Side-chain changes in a nanobody against an Alexandrium BRO1 domain-containing protein

A lysine on one helix of the target, a BRO1 domain-containing protein from Alexandrium, met an aspartate and two serines of the starting nanobody, forming a polar cluster in a largely helical, methionine-rich site. All structures and binding effects described here were predicted by computation, not measured in a laboratory.

Target sequence: MPRGPSEQDLKDALQTYSMQKEHCMKEGDKIGQAEAALAMSQIHVMAGKIEDARRVSNFLPMAKMHAAMAGANAEMAQSLYYELGAEKYSEQLKSAQTVLDMERVQWNAAYRGATFDYNYQVGS

Starting nanobody sequence: QLQLVESGGGLVQAGGSLRLSCTASGSTFYMGWFRQGPGKEREFVAVISGDGGSKYYVDSVKGRFTISRDNAKNTLYLQMNSLKSEDTAVYYCAASKHAFDPFDYWGKGTRVTVSS

Backbone model:
Amino acid sequence: MPRGPSEQDLKDALQTYSMQKEHCMKEGDKIGQAEAALAMSQIHVMAGKIEDARRVSNFLPMAKMHAAMAGANAEMAQSLYYELGAEKYSEQLKSAQTVLDMERVQWNAAYRGATFDYNYQVGS
Amino acid sequence: QLQLVESGGGLVQAGGSLRLSCTASGSTFYMGWFRQGPGKEREFVAVISGDGGSKYYVDSVKGRFTISRDNAKNTLYLQMNSLKSEDTAVYYCAASKHAFDPFDYWGKGTRVTVSS
């Protein structure tokens, strides 16, 4: 089974999709913009999981920063796919909503508990 | 070394508006605003992507705050409307140089005080 993406793989992918997003914005290519934004949202989710696995660094704010970036790109993708046709792009809208749901749950309930447990766990 | 300088903080009455600016000394990718209120941890407020297309806000400021950027001027903005006393904080500008990087660069902050 192949391993999950490395941190460098995620960095390379984000650079590629950020260039696509910018290019498509200049060209007025909304499909290309939406594709890149959705991809970037998912890459930020994966990057946040790597930061969570590195709890040794005690830098929970970095995971929150990736969650914010995932949310930003998922909202952009969602807005564009609704404009392009919600029925036609229903799978992409579900993917964007999954990112937003994960970010919201992490922020509201689990993240409050994780912040407290994180501080206790560092002390123990 | 990328430097970030905030401006626009001050004293404002509840219900009022204020616009914060942050000038970067070079190009950036993600830029964002964080704030730290009295007795609170530093919290995320808003983020914007390098191309300006992707924006995200903490729920407590949605509909009241608007993040934007002018890449020709290397300047980030935060338009704050309908200010509340709970918005009282030191506001920090943050930036990443590359898409994968977390926010490694921080300004010194600008103080916003919302009086009732």
């Amino acid at each position: 089974m192949p391993r999950g993406p490395s941190e460098q793989d995620l960095k390379d992918a984000l650079q590629t999709y950020s260039m696509q997003k910018e290019h498509c914005m200049k060209e007025g290519d909304k499909i290309g913009q939406a594709e890149a934004a959705l991809a970037m949202s998912q890459i930020h989710v994966m990057a946040g999981k790597i930061e969570d696995a590195r709890r040794v660094s005690n830098f929970l704010p970095m995971a929150k920063m990736h969650a914010a970036m995932a949310g930003a790109n998922a909202e952009m993708a969602q807005s564009l796919y609704y404009e392009l046709g919600a029925e036609k792009y229903s799978e992409q809208l579900k993917s964007a909503q999954t990112v937003l749901d994960m970010e919201r749950v992490q922020w509201n309930a689990a993240y409050r508990g994780a912040t407290f447990d994180y501080n206790y766990q560092v002390g123990s | 070394q990328l430097q970030l300088v905030e401006s626009g903080g001050g004293l404002v009455q509840a219900g009022g508006s204020l616009r914060l600016s942050c000038t970067a000394s070079g190009s950036t990718f993600y830029m964002g605003w964080f704030r730290q209120g009295p007795g609170k941890e530093r919290e995320f407020v808003a983020v914007i992507s390098g191309d300006g297309g992707s924006k995200y806000y903490v729920d407590s400021v949605k509909g009241r705050f608007t993040i934007s950027r002018d890449n020709a001027k290397n300047t980030l903005y935060l338009q704050m409307n309908s200010l509340k006393s709970e918005d009282t904080a030191v506001y920090y500008c943050a930036a990443s140089k590359h898409a994968f990087d977390p926010f490694d660069y921080w300004g010194k902050g600008t103080r916003v005080t919302v009086s009732s």

Residues were numbered sequentially along each chain, without an antibody scheme, making that target lysine Lys21. Every change was made in the binder, on the running best, which was initially the starting nanobody.

Design 1. Lys55, which only grazed target Ala72 and Glu75, was changed to Thr. Predicted binding went down. No reliable pose emerged, and such marginal contacts did little to explain the loss.

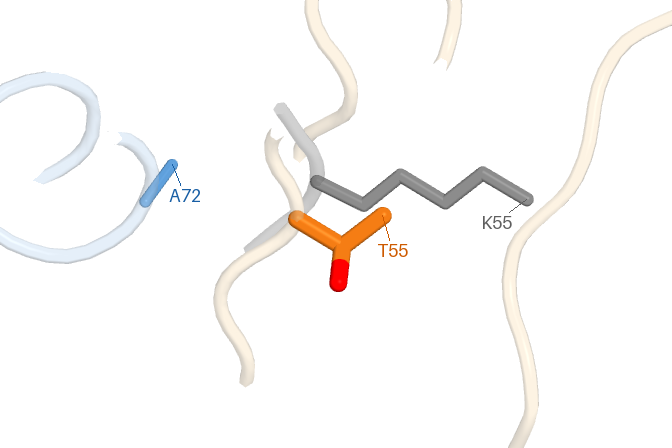
Lys55 to Thr near target Ala72, with the old side chain gray, the new one orange and the target blue. Here and below, any dashes link polar atoms that lie close in one sampled model; the discussion ignores those that don't recur across predictions.

Design 2. Pro102, which rested on target Met62, was changed to Asp. The variant was computed to bind far less strongly than the running best. It could not be placed with confidence, possibly because a carboxylate is costly to bury against methionine.

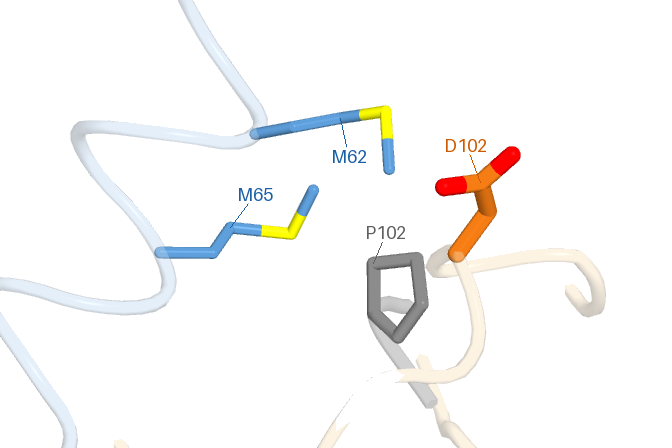
Pro102 to Asp, overlaid on the earlier pose, with target Met62 and Met65.

Design 3. Asp51 was changed to Ser. The aspartate had formed a salt bridge with target Lys21 and touched target Glu22 and Met25. The variant was expected to bind much more weakly than the running best. Its pose was uncertain, but a short, neutral serine presumably could not replace the charge pairing.

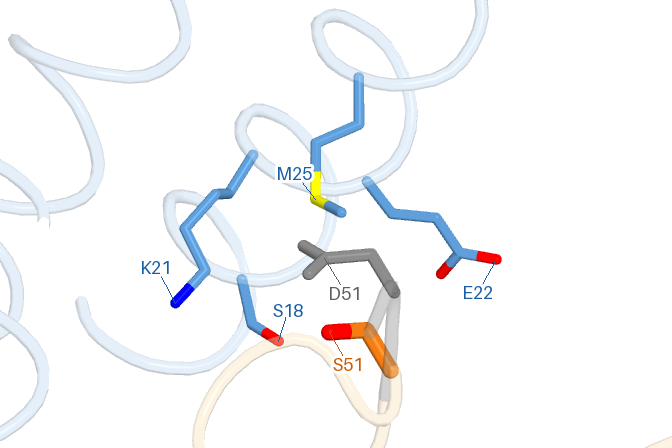
Asp51 to Ser, with target Lys21, Glu22 and Met25.

Design 4. Ser49 to Lys was combined with Phe100 to Asn. Ser49 had hydrogen-bonded to target Lys21, while Phe100 lay against target Glu7, Leu10, Lys11, Leu14 and Ala47. Set against the running best, modelled binding was far inferior. No dependable pose was obtained. Repulsion between lysines or loss of the ring could each have contributed.

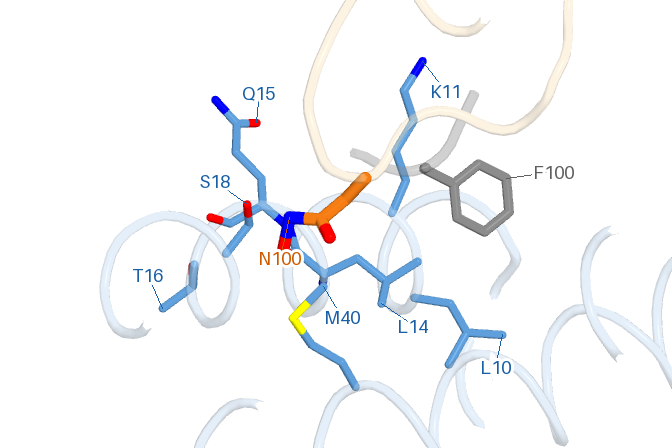
Phe100 to Asn, with target Leu10, Lys11 and Leu14.

Design 5. Phe100 alone was changed to Asp, replacing the ring that covered target Leu10, Leu14 and their neighbours. The target was predicted to find this a much looser partner. Its placement was unresolved, although a small charged group seemed poorly suited to covering leucines.

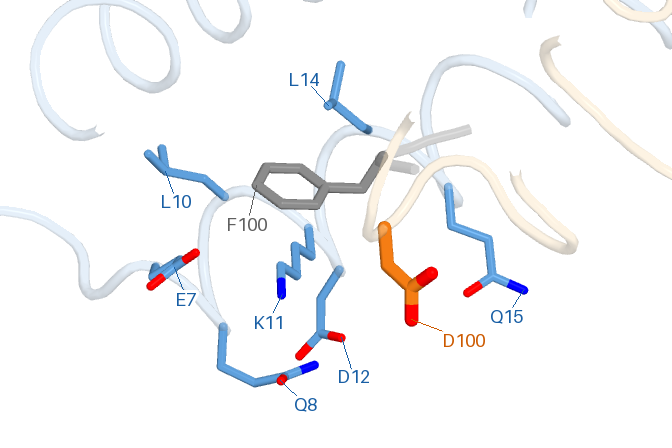
Phe100 to Asp, with target Glu7, Leu10, Lys11 and Leu14.

Design 6. Phe29, which sat against target Ser18 and Met40, was changed to Trp. Computed binding fell. The new contacts could not be established, but the larger indole may have fitted this spot poorly.

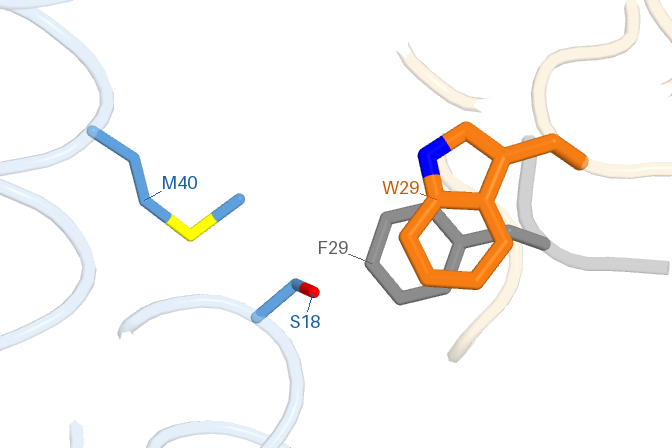
Phe29 to Trp, with target Ser18 and Met40.

Design 7. Asp51, the salt-bridge partner of target Lys21, was changed to Tyr. The variant was predicted to bind far less strongly than the running best. It had no well-defined pose. As with serine, the missing negative charge was a likely cause, perhaps compounded by bulk.

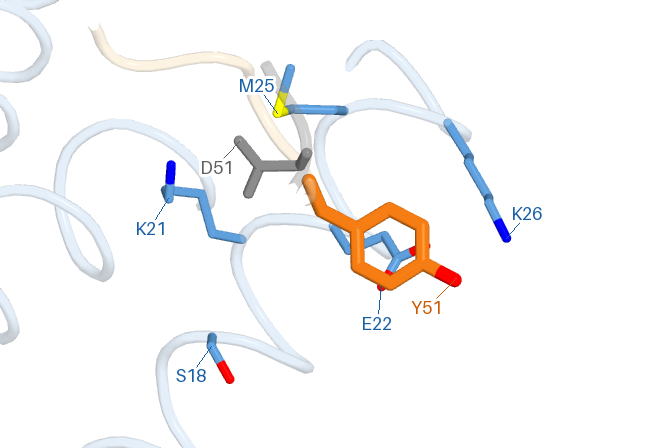
Asp51 to Tyr, overlaid on the earlier pose, with target Lys21, Glu22 and Met25.

Design 8. Lys55 to Thr was paired with Ala99 to Ser. Lys55 had brushed target Ala72 and Glu75, and Ala99 had touched target Leu14. Weaker binding than the running best was expected, and the pose was uncertain. Because Lys55 to Thr was already unfavourable alone, the effect of Ser99 remained unclear.

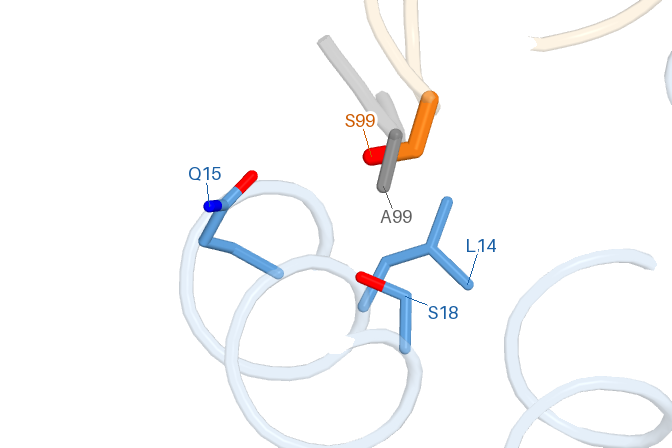
Ala99 to Ser, with target Leu14, Gln15 and Ser18.

Design 9. Asp51, beside target Lys21, Glu22 and Met25, was changed to Arg. Computed binding proved far inferior to that of the running best. No trustworthy pose resulted, but reversing the charge plausibly turned attraction to target Lys21 into repulsion.

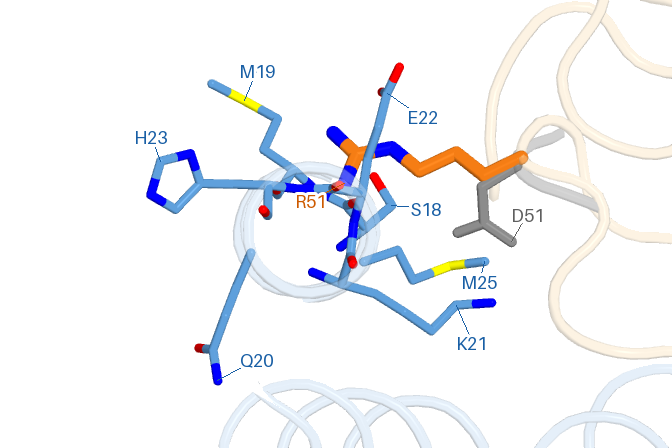
Asp51 to Arg, overlaid on the earlier pose, with target Lys21, Glu22 and Met25.

Design 10. Phe29, in contact with target Ser18 and Met40, was changed to Tyr. This made a much tighter predicted partner, which became the running best. Tyr29 kept both contacts; elsewhere, binder Glu41 reached target Thr115 and binder Tyr56 left target Ala68. These differences did not explain so large a gain, although the added hydroxyl may have offered target Lys21 another polar partner.

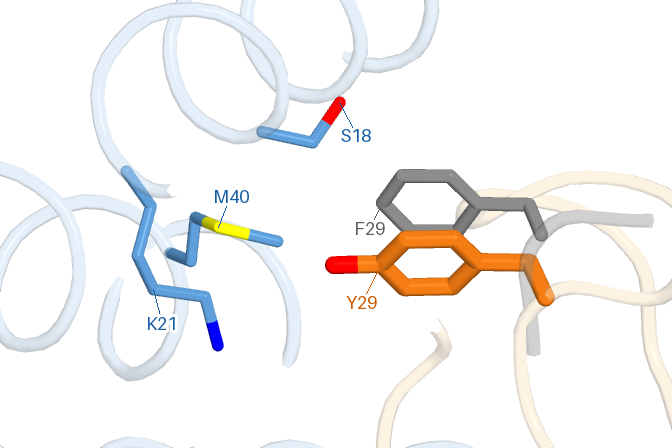
Phe29 to Tyr, with target Ser18, Lys21 and Met40.

Design 11. Gly50, which had no persistent target contact, was changed to Arg. Predicted binding went up, and Arg50 was carried forward with Tyr29. The arginine formed a salt bridge with target Glu22, the likely source of the gain. Binder Lys62 also lost a close like-charge approach to target Arg104, while binder Phe100 gave up target Glu7 and Leu10.

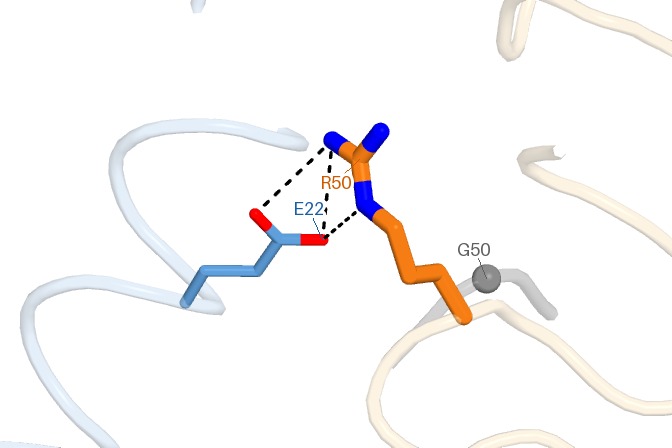
Gly50 to Arg, with target Glu22.

Design 12. Tyr29 to Asp was combined with Pro102 to Glu. In the running best, Tyr29 touched target Ser18 and Met40 and hydrogen-bonded to target Lys21, while Pro102 met target Met62 and Met65. The variant was modelled to bind far less strongly and could not be positioned reliably. Either carboxylate may have been unwelcome beside methionine.

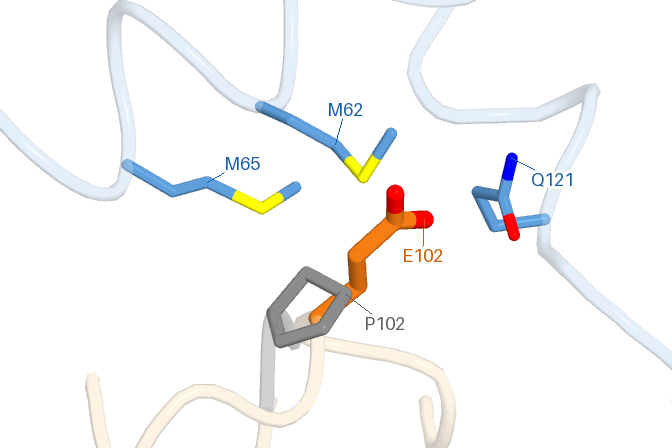
Pro102 to Glu, overlaid on the earlier pose, with target Met62, Met65 and Gln121.

Design 13. Tyr30 was changed to Phe. The tyrosine had hydrogen-bonded to target His44 and Asn73 and leaned on target His44 and Met69. The variant was expected to bind much more weakly than the running best. Its pose was unresolved, but since only the hydroxyl was removed, those hydrogen bonds were probably important.

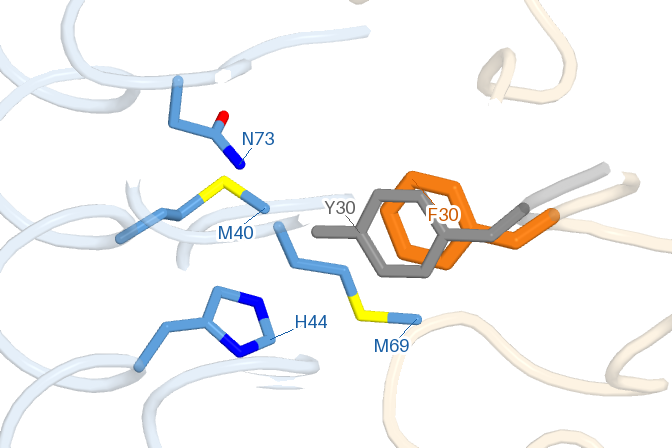
Tyr30 to Phe, with target His44, Met69 and Asn73.

Design 14. Tyr29 to Thr was paired with Arg50 to Gly. Tyr29 had engaged target Ser18, Lys21 and Met40, and Arg50 had paired with target Glu22. Against the running best, predicted binding was far inferior. Neither new residue held a lasting target contact, and the pose shifted. Reverting Arg50 presumably surrendered its earlier benefit, and threonine may have been too short to replace the ring.

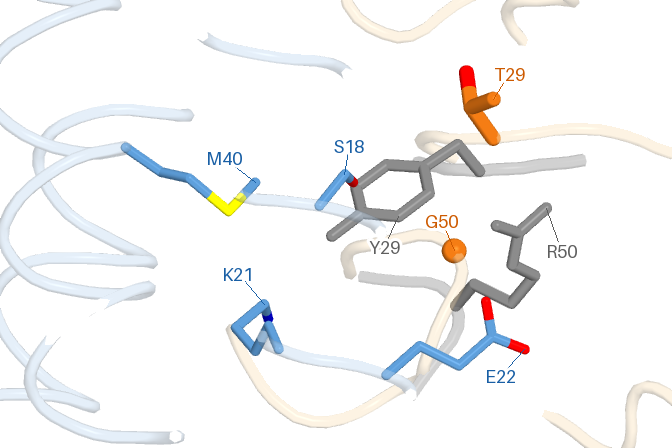
Tyr29 to Thr and Arg50 to Gly, with target Ser18, Lys21, Glu22 and Met40.

Design 15. Asp51 to Asn was combined with Ser54 to Thr. Asp51 had made its salt bridge with target Lys21, while Ser54 hydrogen-bonded to target Lys21 and Asn73 and nestled against target Ala72 and Met76. The result was a much looser predicted partner with no dependable pose. Lost charge or an added methyl group could have been responsible.

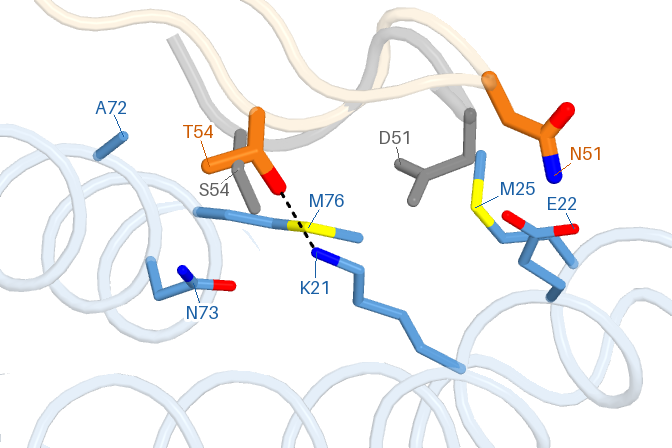
Asp51 to Asn and Ser54 to Thr, with target Lys21, Ala72, Asn73 and Met76.

Design 16. Phe100 to Tyr was paired with Pro102 to Ile. Phe100 had covered target Lys11 and Leu14, and Pro102 target Met62 and Met65. Computed binding rose, and both changes entered the running best. Those contacts persisted, with Tyr100 adding target Gln15 and Ile102 adding target His66. Binder Phe34, Tyr56 and Trp106 gained target Leu60, Leu100 and Asn58, respectively, while some packing against target Lys21 and Tyr118 was lost. Broader coverage may have helped, but neither change could be credited alone.

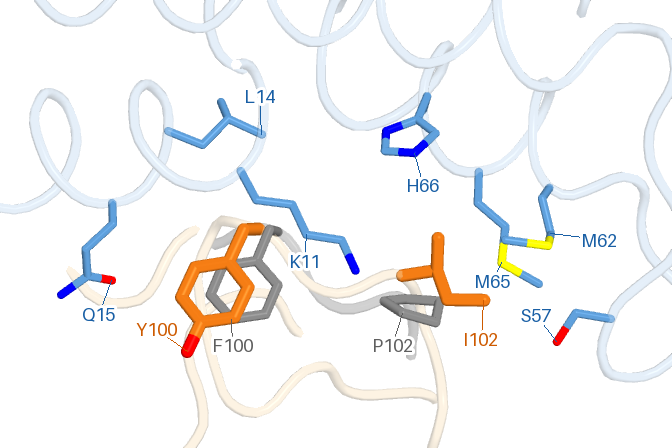
Phe100 to Tyr and Pro102 to Ile, with target Leu14, Gln15, Met62 and His66.

Design 17. Tyr100, lying along target Lys11, Leu14 and Gln15, was changed to Leu. The variant was predicted to bind far less strongly than the running best. Its contacts were uncertain, but the result suggested that this helix preferred a flat aromatic ring to a merely hydrophobic group.

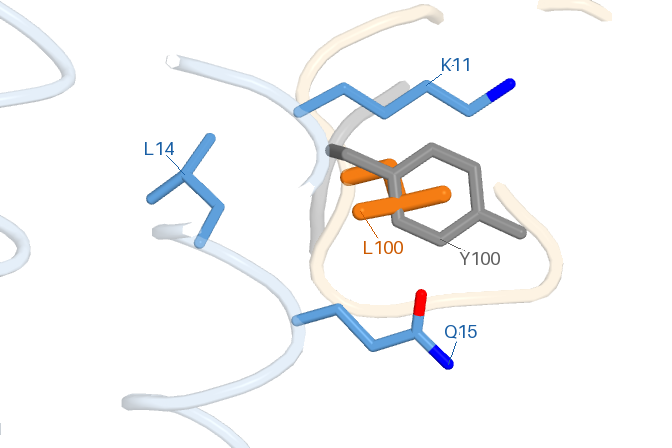
Tyr100 to Leu, with target Lys11, Leu14 and Gln15.

Design 18. Ser54, hydrogen-bonded to target Lys21 and Asn73, was changed to Asp. Much weaker binding than the running best was expected. Asp54 formed a salt bridge with target Lys21 and still touched target Met76, but lost target Ala72 and Asn73. Binder Tyr29 also lost target Ser18, Lys21 and Met40, so the new charge pair apparently disrupted more than it supplied.

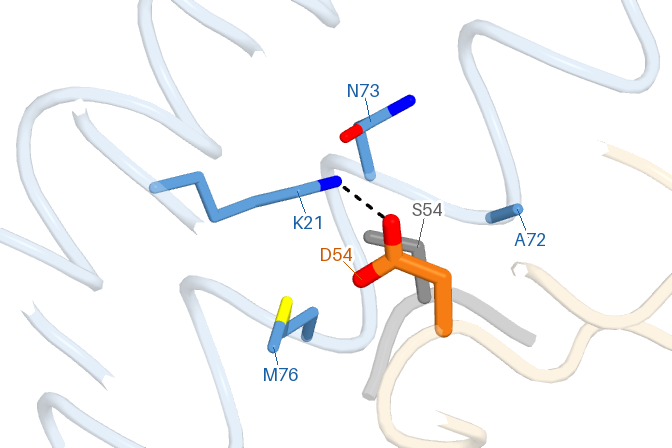
Ser54 to Asp, with target Lys21, Ala72, Asn73 and Met76.

Design 19. Ser54, set among target Lys21, Ala72, Asn73 and Met76, was changed to Thr alone. Modelled binding was far inferior to that of the running best. Thr54 kept both hydrogen bonds but left target Met76, and the pose moved, separating binder Phe34, Phe44 and Val47 from target Leu60, Trp107 and Ala68 while other contacts formed. The extra methyl group probably lacked room.

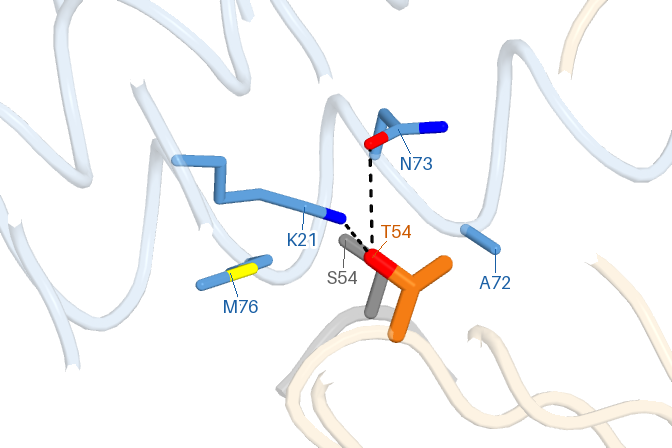
Ser54 to Thr, with target Lys21, Ala72, Asn73 and Met76.

Design 16 ranked highest overall and was predicted to bind far better than the starting nanobody, with a confidently modelled interface. It carried Phe29 to Tyr, Gly50 to Arg, Phe100 to Tyr and Pro102 to Ile.

Final sequence: QLQLVESGGGLVQAGGSLRLSCTASGSTYYMGWFRQGPGKEREFVAVISRDGGSKYYVDSVKGRFTISRDNAKNTLYLQMNSLKSEDTAVYYCAASKHAYDIFDYWGKGTRVTVSS

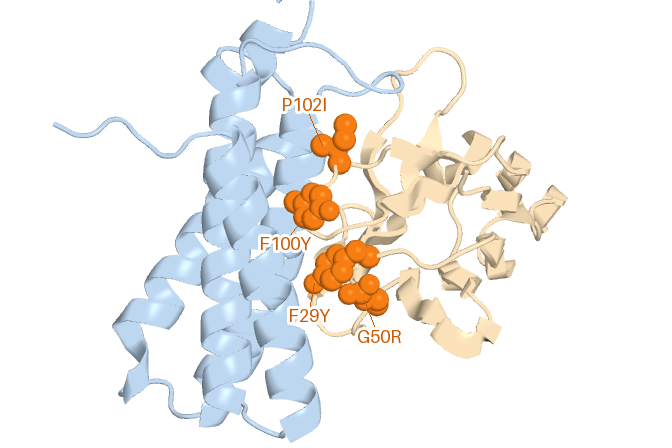
The whole final complex, with the target pale blue, the binder pale orange and side chains that differ from the start as orange spheres.

Around target Lys21, the predictions favoured a negatively charged binder Asp51, a small Ser54 that also reached target Asn73, and Arg50 paired with target Glu22. They favoured tyrosine at binder position 29, over target Ser18 and Met40, and at position 30, hydrogen-bonded to target His44 and Asn73. Binder position 100 did best with an aromatic ring against target Lys11 and Leu14, and position 102 with a nonpolar residue against target Met62 and Met65, although Tyr100 and Ile102 were introduced only together.

In the binder, the predictions disfavoured acids at positions 100 and 102, removal of the Asp51 charge or the Tyr30 hydroxyl, larger residues at 54 and leucine at 100. Tryptophan at 29 and threonine at 55 were also unfavourable, though less severely. A new salt bridge appeared useful where it recruited an idle position, but not where it disturbed an existing hydrogen-bond network.